# Substitutions in a minibinder against a Rhizobium death-on-curing toxin

The target was a type II toxin-antitoxin system death-on-curing family toxin from an unclassified Rhizobium.

Target sequence: MSHEPVWVAAEHVVHFNKRAVGATGEPHLVRDMASIEAGIDRARNQFAYGEADIAVLAAHMIYGVGKAHGFAQGNKRTAWAAARYFLALNGYTLLYDRDHQQAESAKLFVAKAVEQLMDDKIAFDEVVGIVRDRMTPNPKL

Starting binder sequence: MPKAILKALDDHPELKKEFIRILDKPKEVSDEEVREVVKKLVEVFKKIGDKKKRRAYLVFVSFEDGDRLDEETLELIYKAIQ

In silico complex, binder last:
């Protein structure tokens, strides 16, 4: 059994941005494809250096994609979507809140946490905790 | 656009067109139509011999539109993943 996660391809992250900004009428513009690719690769590099915790790797996905600033708009939403898809590929569902997934307050909390991570105003380990508290194994995946 | 998944539908041009419409303009497509298109996608993707590829495509479909699907359709996806 392989322990290596299934990794997200950059084209999917670009797609998630298109969908996120389309929902709000914002333009879908890729400013820096190389930075997006490097941001995605952050999680793979952490695994290669010994990181095995999937929640930590998901937090690195959020940080890498968000910090890349590779899109004109929607970088925070795209970072979270990339982590959600990464976790789905690896057998987990990531929610905004385990009990109140559809609540606007749950979505706003996550958005604020991602913003603070990108601005280096929240500890990385606190974001790992946010991810871990919201991920649920899905054995059917 | 998820190029690999769309390329897998090259032999199914009408289905490919339906899927592109869902991906690009989800608000213009009813939940019933989404369910019907997803069931067709499952029939195509379940025949992919490469298990990793099959799973990745079916996970993507469940990810993008999972909250619009009924239990019957979700079970078809999960079965095809196995």
């Amino acid at each position: 059994m392989s322990h290596e996660p299934v990794w997200v391809a950059a084209e999917h992250v670009v797609h998630f941005n298109k969908r996120a900004v389309g929902a709000t009428g914002e333009p879908h513009l890729v400013r820096d494809m190389a930075s997006i690719e490097a941001g995605i690769d952050r999680a793979r590099n952490q695994f290669a250096y010994g990181e095995a915790d999937i929640a930590v790797l998901a937090a690195h996905m959020i940080y890498g994609v968000g910090k890349a600033h590779g899109f004109a708009q929607g970088n925070k939403r795209t970072a979270w979507a990339a982590a959600r898809y990464f976790l789905a590929l690896n057998g987990y569902t990531l929610l905004y809140d385990r009990d109140h997934q559809q609540a606007e307050s749950a979505k706003l909390f996550v958005a604020k946490a991602v913003e603070q991570l990108m601005d280096d105003k929240i500890a990385f380990d606190e974001v790992v905790g946010i991810v871990r508290d919201r991920m649920t194994p899905n054995p059917k995946l | 656009m998820p190029k690999a998944i769309l390329k897998a539908l090259d032999d199914h041009p009408e289905l490919k067109k339906e899927f592109i419409r869902i991906l690009d303009k989800p608000k213009e497509v009813s939940d019933e139509e989404v369910r019907e298109v997803v069931k067709k996608l499952v029939e195509v993707f379940k025949k992919i011999g490469d298990k990793k590829k099959r799973r990745a495509y079916l996970v993507f479909v469940s990810f993008e539109d999972g909250d619009r699907l009924d239990e019957e359709t979700l079970e078809l996806i999960y079965k095809a993943i196995q």

All structures and changes in binding were predicted by computation, not measured in the lab.

## Helix 4 and the target surface around H15 and R19

The first design carried F60Y, and the prediction was much weaker binding than for the starting binder. In binder helix 4, F60 had rested against target H12, H15 and Y85. The tyrosine exchanged H15 for F16, while binder E64 lost its hydrogen bond to target H15 and also met F16. The added hydroxyl probably disturbed a close fit around H15.

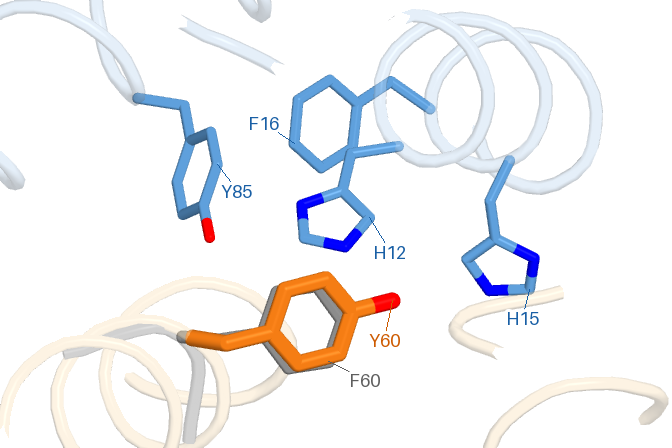
F60Y beside target H12, H15, F16 and Y85, with the old side chain in gray, the new one in orange and target residues in blue. Only one of the repeated predictions is pictured each time, with dashes for its possible hydrogen bonds; the discussion ignores those that don't recur across predictions.

After E64I, the binder showed a loss in predicted affinity relative to the start. The glutamate had lain against target H15 and R19, forming a hydrogen bond with the first and a salt bridge with the second. Isoleucine made only a backbone hydrogen bond to R19, and a new contact between binder Y78 and target L141 apparently did not compensate.

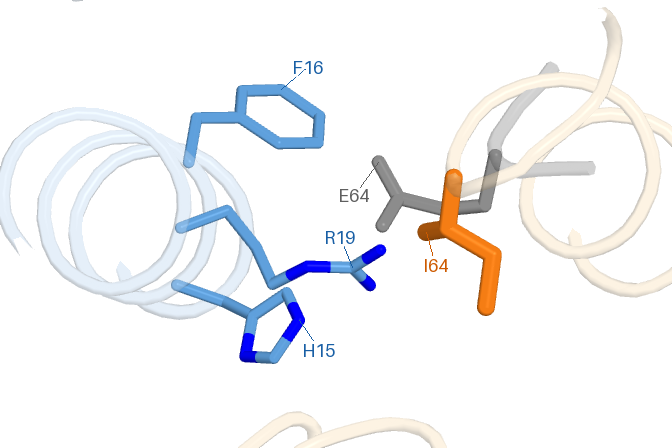
E64I with target H15, F16 and R19.

Relative to the start, E64T made the design a much poorer binder in the prediction. Threonine likewise replaced the glutamate's interactions with a backbone hydrogen bond to target R19, although binder V59 gained contact with target Y85, and binder F63 with target A81. In this sequence background, the reach or charge of E64 seemed to matter.

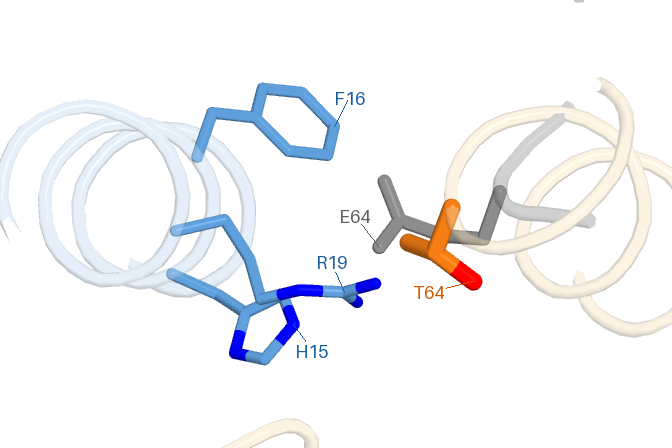
E64T with target H15, F16 and R19.

Predicted affinity for the D65L variant went up, and it became the best design so far. Binder D65 had formed a salt bridge with target R19, whereas leucine made no lasting contact with the target, so the contacts did not explain the gain. Leucine favors helices more than aspartate does and may have steadied helix 4, while binder E64 still paired with R19.

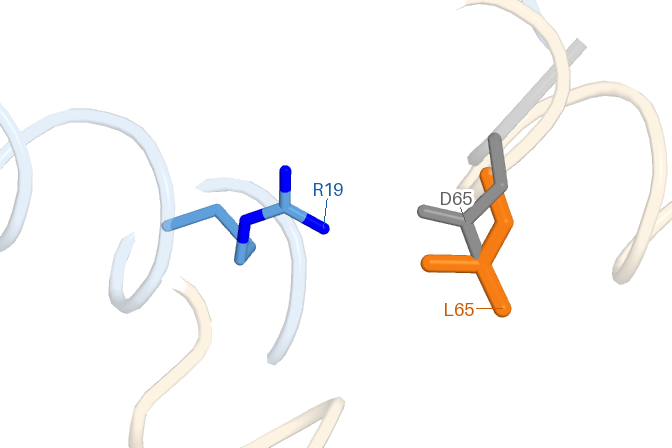
D65L with target R19.

When F60Y was introduced on top of D65L, the computed verdict was a large impairment. The ring stayed against target H12 and Y85 but left H15, and binder E64 lost both its hydrogen bond and its packing with that histidine. Tyrosine had thus disrupted the H15 contacts in both backgrounds, suggesting that the site accommodated its hydroxyl poorly.

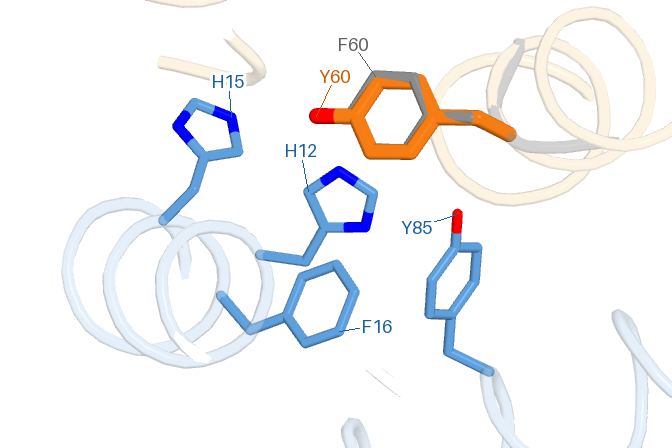
F60Y with target H12, H15, F16 and Y85.

## Helix 4 and the target patch of F16, R84 and Y85

For F63R, the prediction was far worse binding than for the D65L design. Binder F63 had nestled against target F16, R84 and Y85, but the arginine variant could not be placed reliably on the target. A positive charge would plausibly be unwelcome among aromatic rings and next to R84, though no dependable structure supported that reading.

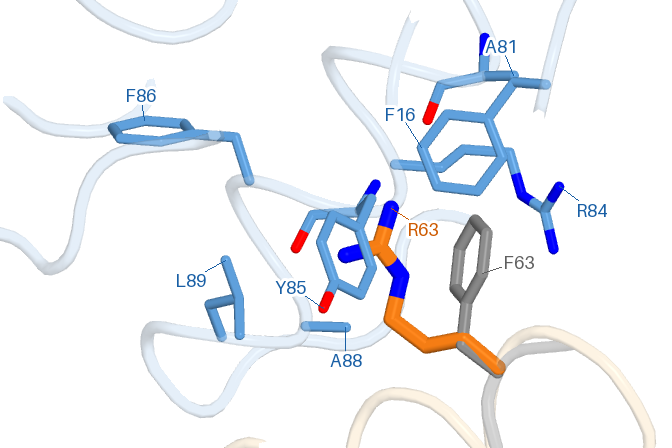
F63R laid onto the earlier design's pose, with target residues including F16, R84, Y85 and A88.

After F63L, the binder lost modelled affinity relative to the best design so far. Leucine retained target R84 and Y85 and added A88, but no longer reached F16. Elsewhere, binder I5 met target H12, and target Y85 gained packing from binder V59 and a backbone hydrogen bond from binder A56. These additions apparently could not replace the larger aromatic ring.

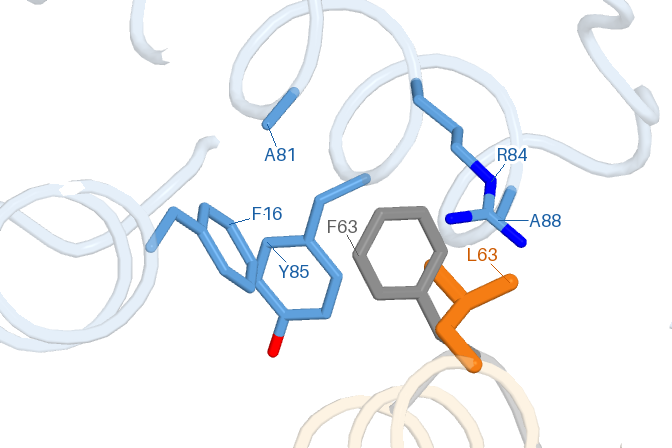
F63L with target F16, A81, R84, Y85 and A88.

Relative to the best design so far, F63V also gave a poorer predicted binder. Valine touched only target R84, through packing and a backbone hydrogen bond. Binder A56 and V59 again engaged target Y85, while binder E64 stopped packing against target H15. Both aliphatic replacements lost target F16, suggesting that position 63 needed size and shape as well as hydrophobicity.

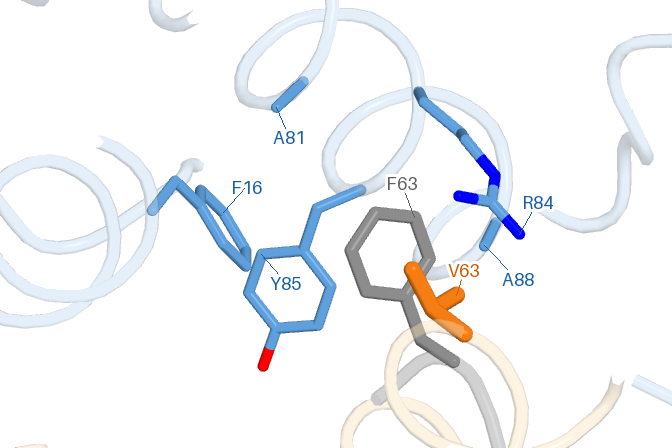
F63V with target F16, A81, R84, Y85 and A88.

## Helix 1 near target H12

Predicted affinity rose with I5P, and D65L+I5P became the best design so far. Binder I5 had only grazed target H12, and proline made no persistent target contact, so direct interactions did not account for the result. Proline restricts the backbone and is often tolerated near the start of a helix, so it may have helped position the binder's N-terminus.

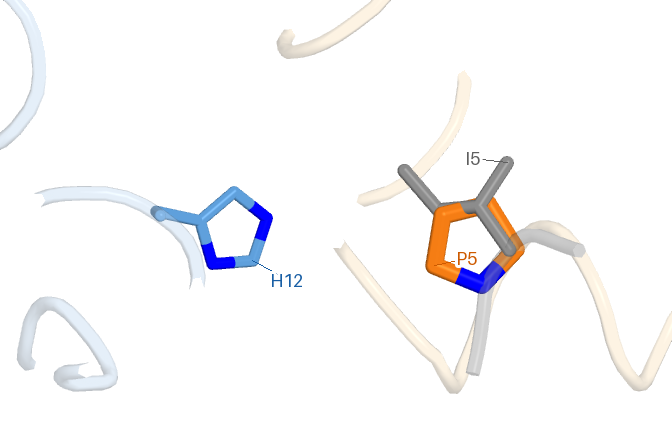
I5P with target H12.

## Helix 4 near target Y85 and L89

When V59T was added to D65L+I5P, the computed verdict was severely impaired binding. Valine and threonine both sat against target A88 and L89, so the contact partners were unchanged. The two side chains have similar shapes, but threonine replaces a methyl group with a hydroxyl. Burying that polar group against nonpolar side chains was the likely cost.

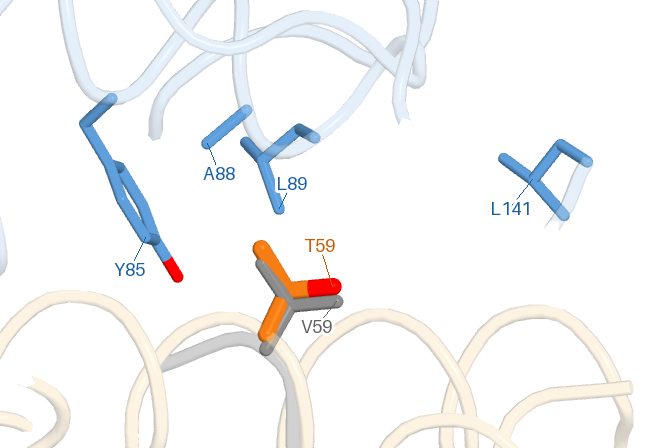
V59T with target Y85, A88, L89 and L141.

For F60I, the prediction was much weaker binding than for the best design so far. Phenylalanine had fitted against target H12, H15 and Y85, whereas the isoleucine variant yielded no trustworthy bound arrangement. Together with the tyrosine designs, this suggested that the site favored a flat aromatic ring without a polar tip.

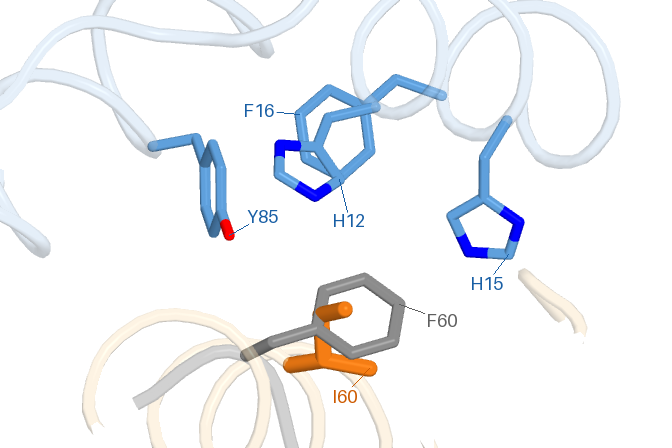
F60I with target H12, H15, F16 and Y85.

After A56Q, predicted affinity was roughly on a par with the best design so far, and alanine was retained. Binder A56 had made only glancing contact with target Y85 and L89. Glutamine brushed the same residues and target V6, so its extra length appeared to add no firm interaction.

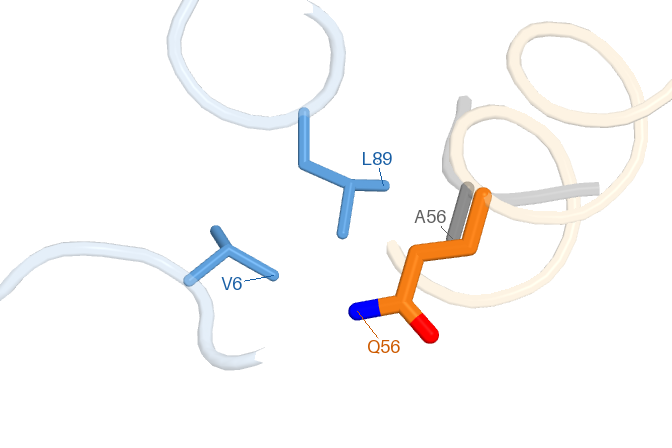
A56Q with target V6 and L89.

## Binder positions around target R19

Relative to D65L+I5P, adding E64T gave an approximately equivalent predicted binder, and it was not kept. As before, threonine gave up the hydrogen bond to target H15, the salt bridge to R19 and the packing against both, leaving a backbone hydrogen bond to R19. The same exchange had been very costly in the starting binder. Dependence on E64 therefore seemed to vary with the background, although no design separated the roles of D65L and I5P in this tolerance.

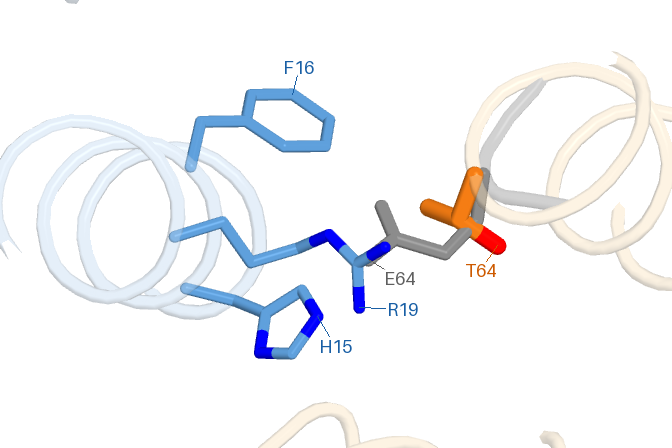
E64T with target H15, F16 and R19.

Predicted affinity for the P26I variant fell far below that of the best design so far. Binder P26, in the loop after helix 2, had leaned against target R19, and with isoleucine no binding mode could be assigned with confidence. The rigid proline may have held the loop in a shape that suited the target.

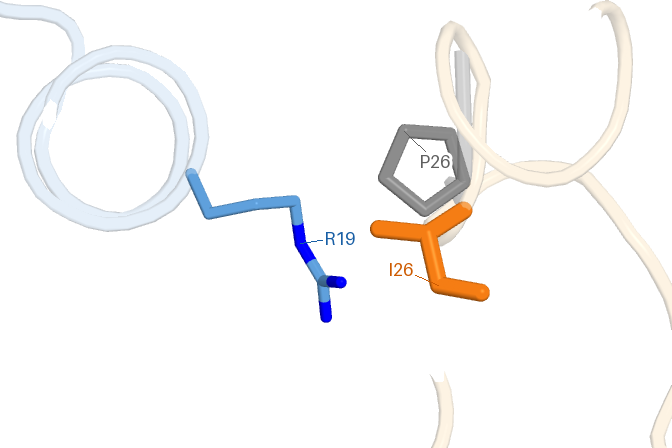
P26I laid onto the earlier design's pose, with target R19.

When E64I was introduced into D65L+I5P, the computed verdict was essentially no change, and glutamate stayed. Isoleucine lost target H15 and the salt bridge, but lay against R19 and made a backbone hydrogen bond to it. Binder K27 newly touched target A23 and hydrogen-bonded to its backbone, and binder F63 reached target A81. These gains may have offset the losses, but E64T had been tolerated without them, which again pointed to the background.

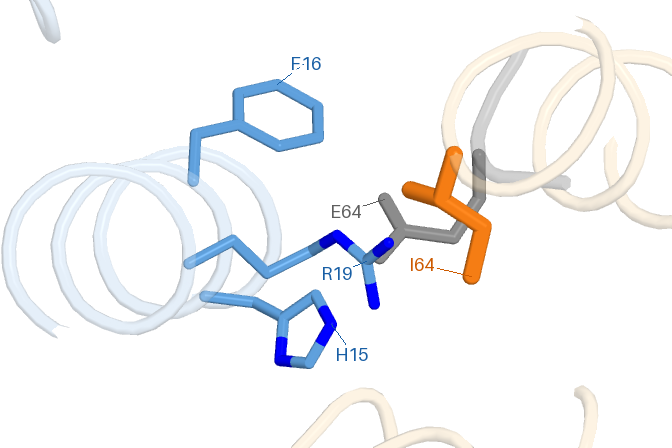
E64I with target H15, F16 and R19.

## Helix 2

For E18K, the prediction was no appreciable difference from the best design so far, and the substitution was not carried forward. Neither glutamate nor lysine at this position in binder helix 2 engaged the target consistently, which probably explained why reversing the charge had so little effect.

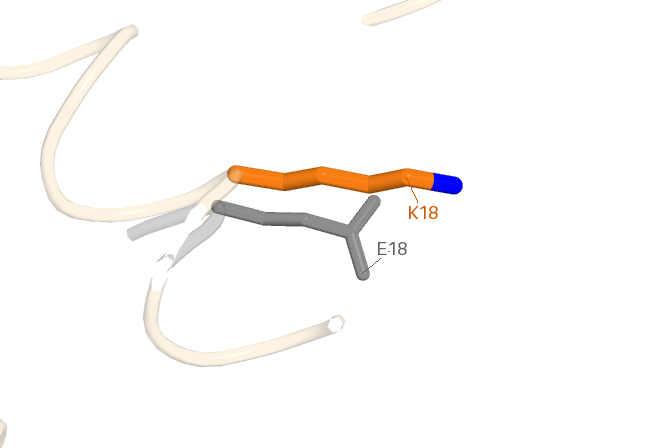
E18K, with no target residue close enough to be drawn.

## The interface as a whole

The best design overall was D65L+I5P, which was predicted to bind better than the start and had a confidently modelled interface. Neither new side chain held a steady contact with the target. Compared with the starting complex, binder P2 had come to lie against target H12 and H15, and the salt bridge from binder position 65 was gone.

Final binder sequence: MPKAPLKALDDHPELKKEFIRILDKPKEVSDEEVREVVKKLVEVFKKIGDKKKRRAYLVFVSFELGDRLDEETLELIYKAIQ

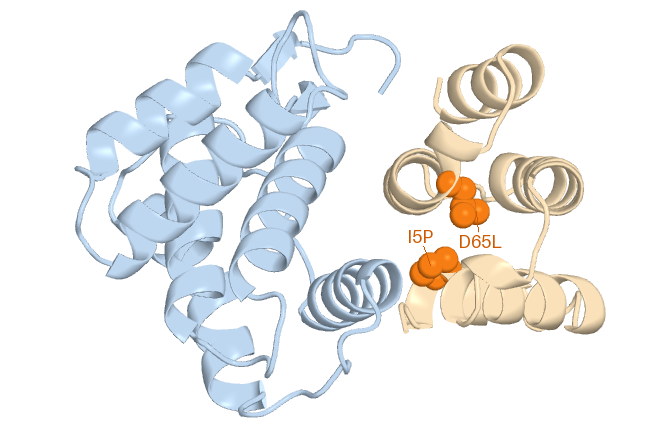
The final complex, with the target in pale blue, the binder in pale orange and the D65L+I5P side chains as orange spheres.

The predictions favored a binder with a nonpolar face on helix 4: valine at 59 against target A88 and L89, phenylalanine at 60 against target H12, H15 and Y85, and phenylalanine at 63 against target F16, R84 and Y85. They also favored proline at binder position 26, beside target R19, along with proline at 5 and leucine at 65 on the margins. Glutamate at 64 was the safest choice opposite target H15 and R19, although it became replaceable in D65L+I5P.

Around this core, binder D24 and E75 formed salt bridges with target K18 and K140, respectively, and binder R55 hydrogen-bonded to the backbone of target L89 and L141. These positions were not varied, so their importance remained untested. The changes to avoid, according to the predictions, were a hydroxyl at binder position 59 or 60, arginine at 63, an aliphatic side chain in place of either phenylalanine, and isoleucine in place of P26.